Interviewer: The target is an archaeal aminoglycoside phosphotransferase domain-containing protein: MSLFGLGSVHFSISGKRRMEAEYAFNDLLSRRGIPVPSILGADQKSRTILFSYVSGDQLSNLLPRMAGGTQIGQREREAAYQAGKLMAGAHQLEAALGDTKPENFLVEKKGDVTLVDLEQARYRGDYSWDLAEFLFYSGHYWLSFNKTLAGYVDAFIKGYREQGSATTIRAAASPRYVRVFSVWTPPNILHHVRKKLTEV

The starting binder is a nanobody: EVQLVESGGGLVQAGGSLRLSCAASGSISNSDIMRWYRQAPGKQRELVASIDKDGIAQYVDSVKGRFTISRDNAENTLYLQMNSLKPEDTAVYYCWDAPEGDFDPVYWGQGTQVTVSS

Where do they meet?

Designer: Every structure and outcome here is a computational prediction, not an assay result. Numbering is sequential along each chain, with no antibody scheme. The binder's CDR1 lies against target H140 and Y141, CDR2 against P64, R65 and L143, and CDR3 reaches K101, V183 and W184. Framework L47 rests on target L143 and P186.

Interviewer: What does the mutant R35S/F103M/D104Y do?

Designer: In CDR1, R35 hydrogen-bonds to the target backbone at H140 and W184. In CDR3, F103 lies against target W129, E133, F181 and W184, and D104 grazes W184. Predicted binding is much weaker, with no reliable placement. Losing the arginine's bonds or the ring's packing could be responsible.

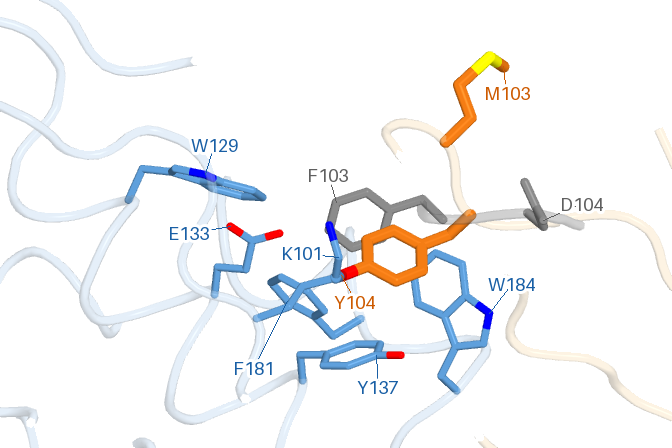
F103M/D104Y near target W129, F181 and W184, with old side chains gray, new ones orange and target residues blue. These views use one predicted model apiece and draw its polar contacts as dashes; the description keeps to bonds found in a majority of the models.

Interviewer: And D32E/A98K, again from the start?

Designer: D32 in CDR1 touches and hydrogen-bonds to target Y141, while A98 in CDR3 hardly reaches W184. Predicted binding is stronger, making this the incumbent, the best so far. E32 adds a bond to target H140; K98 bonds to Y137 and lies along Y137, H140 and W184. Binder F103 also gains contact with target K101. Longer reach probably helps, though neither substitution is isolated.

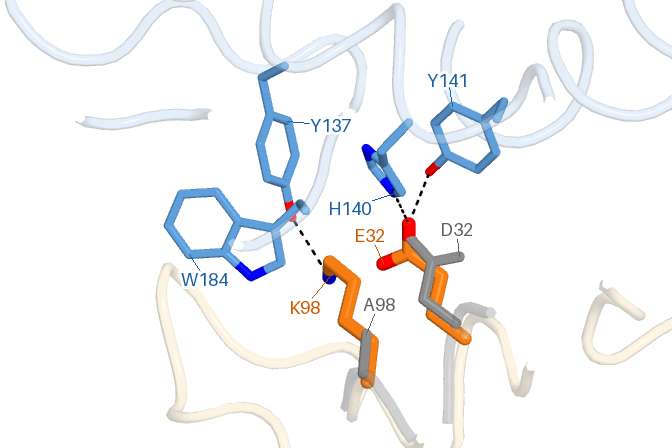
D32E/A98K beside target Y137, H140, Y141 and W184.

Interviewer: What about E32V/K53L?

Designer: Binder E32 bonds to target H140 and Y141, and K53 in CDR2 brushes N61. The pair gives far weaker predicted binding and no dependable pose. Valine cannot make glutamate's hydrogen bonds, which may contribute.

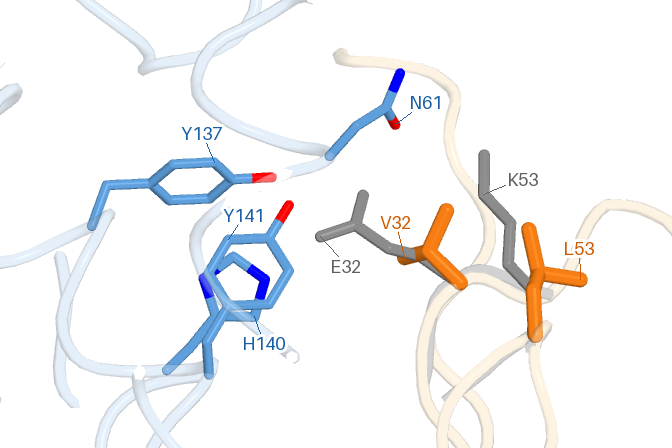
E32V/K53L laid onto the earlier pose, near target N61, H140 and Y141.

Interviewer: How does Q58M/D102Q fare?

Designer: Q58 in CDR2 touches target A67 and L143 and bonds to the backbone of Y141 and L143. D102 in CDR3 forms a salt bridge with target K101, close to the acidic D99 and E103. Predicted binding is much weaker, and the pose is uncertain. Lost polar contacts may outweigh any relief from repulsion.

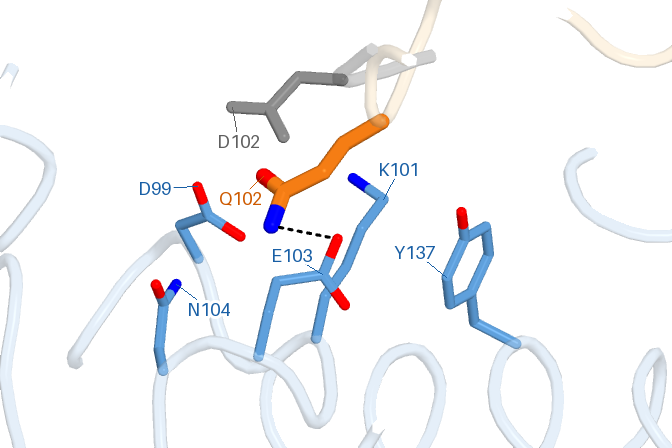
D102Q near target D99, K101 and E103.

Interviewer: And Q58H alone?

Designer: This replaces the glutamine bonded to target Y141 and L143, and is enough to make predicted binding far weaker. No trustworthy pose emerges. Histidine can hydrogen-bond, but its ring probably lacks the geometry of an amide.

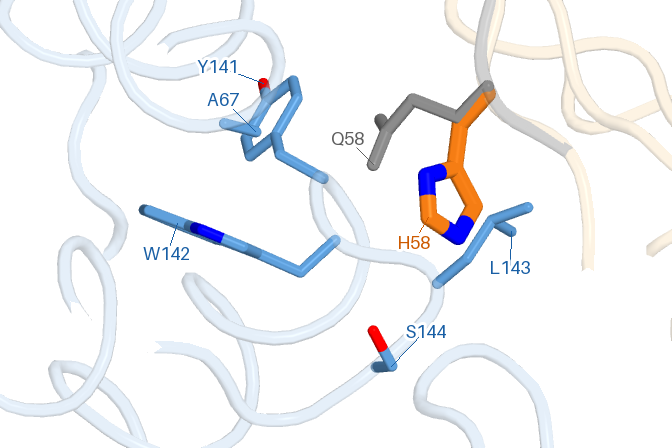
Q58H laid onto the earlier pose, near target A67, Y141 and L143.

Interviewer: What does Q58F do?

Designer: The same backbone-bonded glutamine gives way to phenylalanine. Again predicted binding is much weaker, without a settled pose. A bulky nonpolar ring presumably leaves the target's backbone groups without a partner.

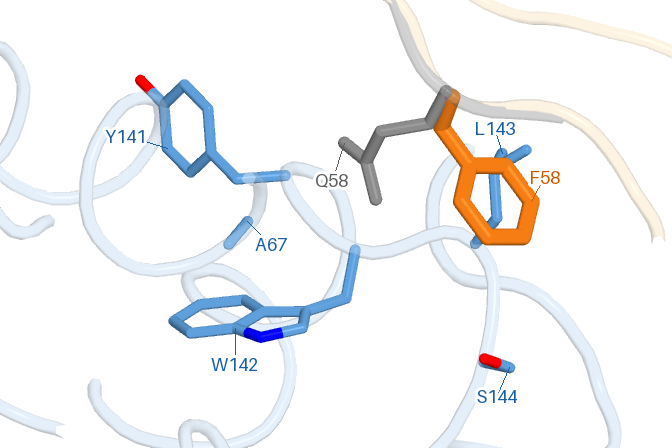
Q58F laid onto the earlier pose, near target Y141, W142 and L143.

Interviewer: What happens with I56M/K98Y?

Designer: I56 in CDR2 rests on target P64 and R65; binder K98 bonds to Y137 and also touches H140 and W184. The mutant has far weaker predicted binding and cannot be placed reliably. Losing the flexible, charged lysine is one possible cause, but methionine may contribute.

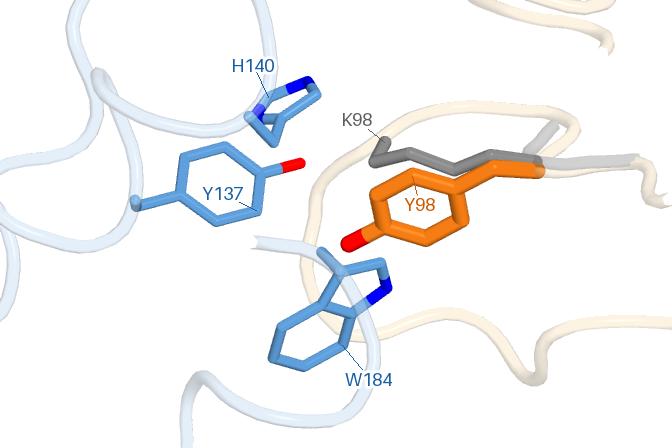
K98Y laid onto the earlier pose, near target Y137, H140 and W184.

Interviewer: And D54N/I56V/P99R?

Designer: Only I56, against target P64 and R65, has steady contacts; D54 in CDR2 and P99 in CDR3 have none. Predicted binding is much stronger, and all three are carried forward. V56 just grazes target P64, while N54 and R99 have no steady partners, so direct contacts don't explain the gain.

Elsewhere, binder D104 gains a salt bridge to target K101 and a bond to Y137, and binder K98 bonds to H140. Binder E32 loses its H140 bond, and F103 leaves target K101 and E133. Removing proline may let CDR3 resettle.

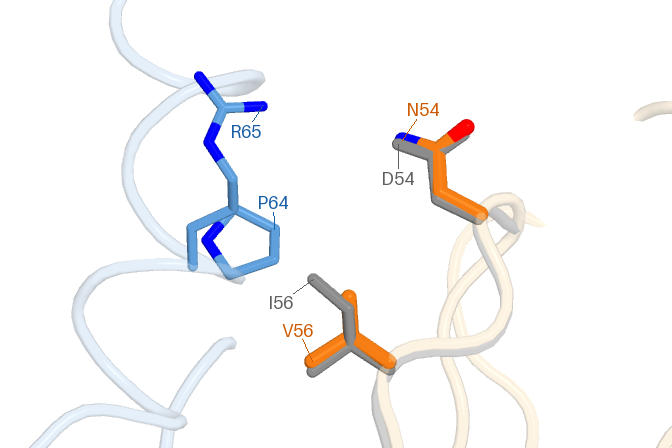
I56V/D54N with target P64 and R65.

Interviewer: What about I33L/K98F?

Designer: I33 in CDR1 sits against target H140 and Y141, and binder K98 now bonds to Y137 and H140. The result is much weaker predicted binding, with no credible pose. Phenylalanine cannot supply either bond, a plausible but unisolated cause.

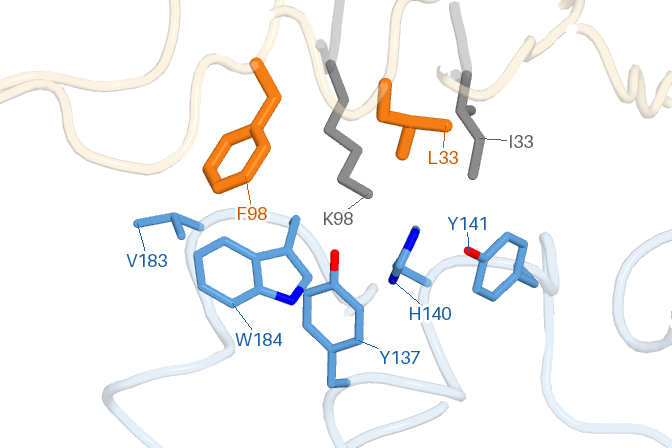
I33L/K98F near target Y137, H140, Y141 and W184.

Interviewer: How does D52A fare?

Designer: D52 in CDR2 lies against target P64. With alanine, predicted binding is stronger, giving a new incumbent. A52 keeps that contact. A methyl group probably suits the nonpolar proline ring better than a carboxylate, which is costly to strip of water.

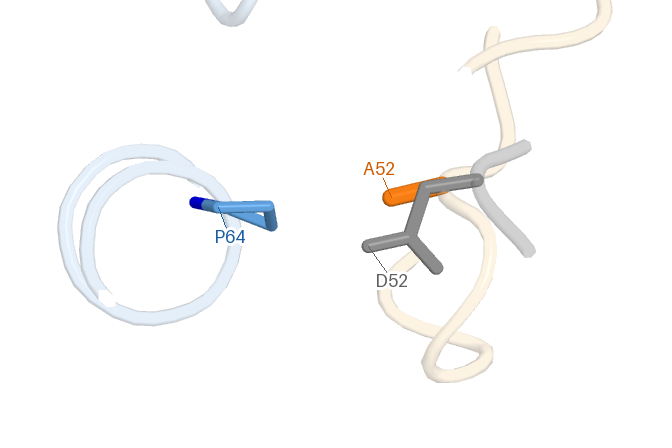
D52A beside target P64.

Interviewer: And E32Y/R35Q?

Designer: Binder E32 bonds to target Y141, and R35 to the backbone of H140 and W184. Predicted binding becomes far weaker, and placement is unreliable. Glutamine may be too short to span both backbone sites, though the tyrosine could also matter.

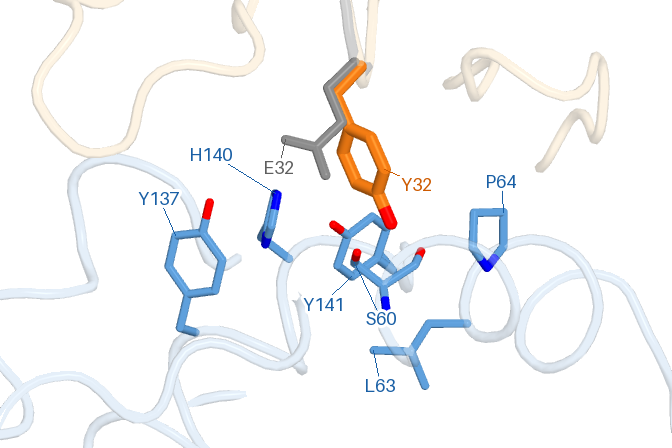
E32Y laid onto the earlier pose, near target P64, H140 and Y141.

Interviewer: What does I33W/R35K/F103Q do?

Designer: Binder I33 touches target Y141, R35 holds its backbone bonds, and F103 now only skims W184. This mutant shows much weaker predicted binding and no clear pose. Lysine keeps the charge but lacks arginine's forked hydrogen-bonding group, and tryptophan may crowd the site.

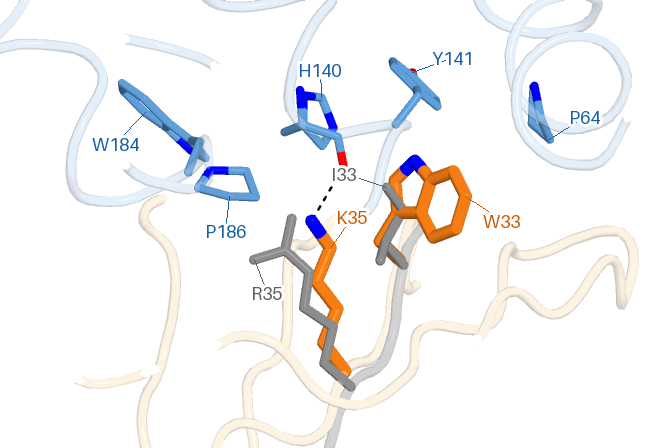
I33W/R35K near target H140, Y141 and W184.

Interviewer: What happens with I33L/Q58N/F103P?

Designer: Binder I33 and F103 sit as just described. Q58 touches target A67, W142 and L143 and bonds to the backbone of Y141 and L143. Predicted binding is stronger, so this becomes the incumbent. L33 meets target H140, P103 rests on W184, and N58 bonds to the backbone of P64 and G68 while still touching L143.

Binder E32 regains its bond to target H140 as K98 loses its own; binder N54 bonds to target N61's backbone, and V56 meets R65. Unlike methionine, histidine or phenylalanine, asparagine keeps an amide at 58, which may let it find new backbone partners. No substitution earns sole credit.

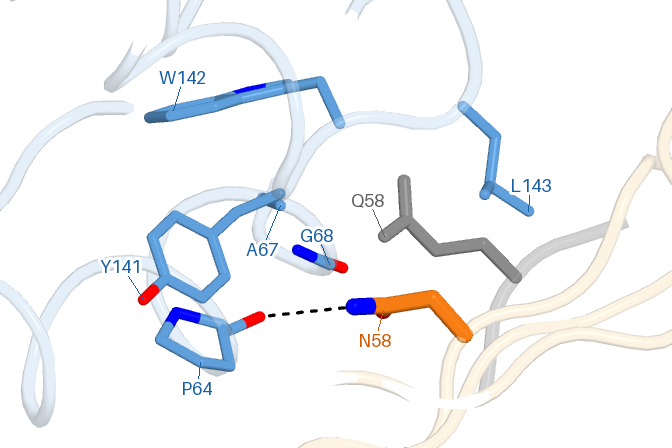
Q58N near target P64, G68, Y141 and L143.

Interviewer: And A52D/K98F/E100P?

Designer: Binder A52 touches target P64, K98 bonds to Y137 and touches H140 and W184, and E100 in CDR3 sits near the like-charged target E103. Here predicted binding is weaker. D52 still meets P64, F98 lies against Y137, H140 and W184, and P100 meets Y137. Binder E32 loses its H140 bond and its packing against Y141. The added nonpolar contact probably fails to offset the lost bonds and the returning aspartate.

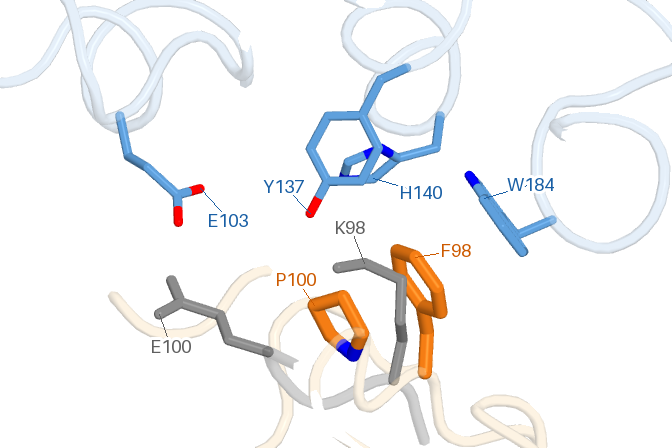
K98F/E100P near target E103, Y137, H140 and W184.

Interviewer: What about N54L?

Designer: Binder N54 bonds to the backbone of target N61. Predicted binding is essentially unchanged, and the incumbent stays. L54 leans on N61 instead, apparently an even trade of a hydrogen bond for packing.

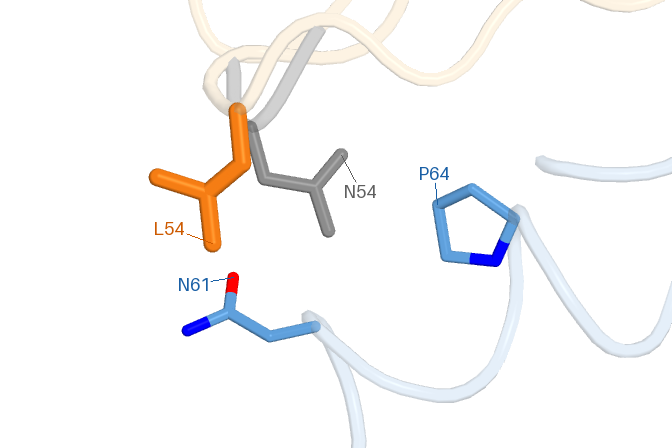
N54L beside target N61 and P64.

Interviewer: How does R35F/Y59V fare?

Designer: Binder R35 bridges the backbone of target H140 and W184, while Y59 in CDR2 brushes L143. Predicted binding turns much weaker. F35 hardly reaches H140, and V59 still brushes L143. Binder E32 loses its H140 bond, L47 leaves target P186, and binder G101 loses its backbone bond to target K101. Since contact at 59 changes little, the missing arginine is the likelier cause.

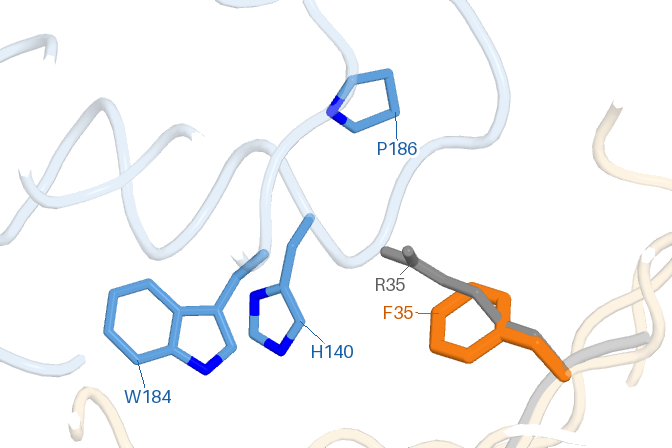
R35F near target H140, W184 and P186.

Interviewer: And E32Y/D104F?

Designer: Binder E32 bonds to target H140 and Y141. D104 pairs with target K101, bonds to Y137 and touches Y137 and W184. Replacing both leaves predicted binding far weaker. Y32 bonds to target E103 and Y141. F104 lies against K101, Y137 and W184 and keeps its backbone bond to W184, but the salt bridge and Y137 bond disappear. Aromatic packing seems a poor replacement for these acids' interactions.

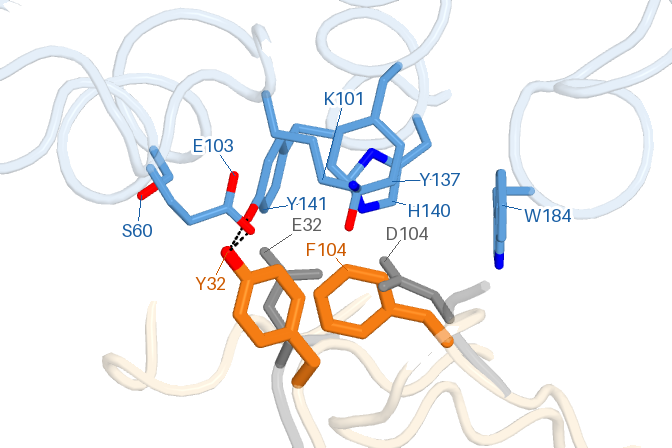
E32Y/D104F near target K101, E103, Y137 and Y141.

Interviewer: What does L33H/R35L/K98Y do?

Designer: Binder L33 touches target H140, R35 bonds to the backbone of H140 and W184, and K98 bonds to Y137. Much weaker predicted binding follows, with no dependable pose. Leucine cannot replace arginine's bonds, though any of these changes around H140 could contribute.

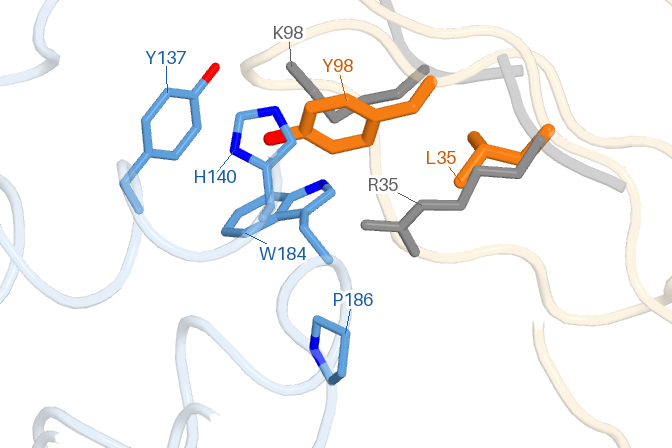
R35L/K98Y laid onto the earlier pose, near target Y137, H140 and W184.

Interviewer: Which design is best overall?

Designer: The one carrying D32E/I33L/D52A/D54N/I56V/Q58N/A98K/P99R/F103P. Its modelled interface is confident, and predicted binding is much stronger than at the start.

Its sequence is: EVQLVESGGGLVQAGGSLRLSCAASGSISNSELMRWYRQAPGKQRELVASIAKNGVANYVDSVKGRFTISRDNAENTLYLQMNSLKPEDTAVYYCWDKREGDPDPVYWGQGTQVTVSS

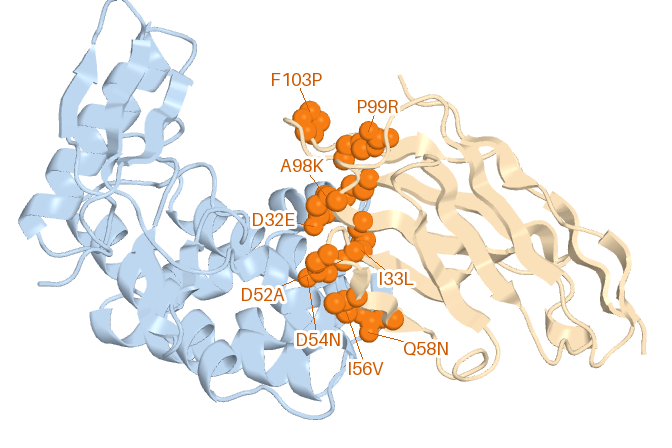
The final complex, target pale blue and binder pale orange, with side chains that differ from the start as orange spheres.

Interviewer: So what does this target want from a binder?

Designer: The predictions favor hydrogen-bonding side chains around target Y137, H140, Y141 and W184. On the binder, that means arginine at 35 to bridge the target backbone, glutamate at 32 to reach H140 and Y141, lysine at 98 for Y137, and aspartate at 104 for Y137 and K101. Those preferences are inferred from combined substitutions.

Single substitutions give firmer support for an amide at binder 58 and for alanine over aspartate at 52, against target P64. Position 54 accepts asparagine or leucine. Binder L33, L47, V56 and P103 supply the surrounding nonpolar contact.

The predictions argue against rings at 58 and an acid at 52. They also caution against replacing R35 or putting an aromatic residue at 32, 98 or 104: every mutant that does so, always alongside other changes, has weaker predicted binding.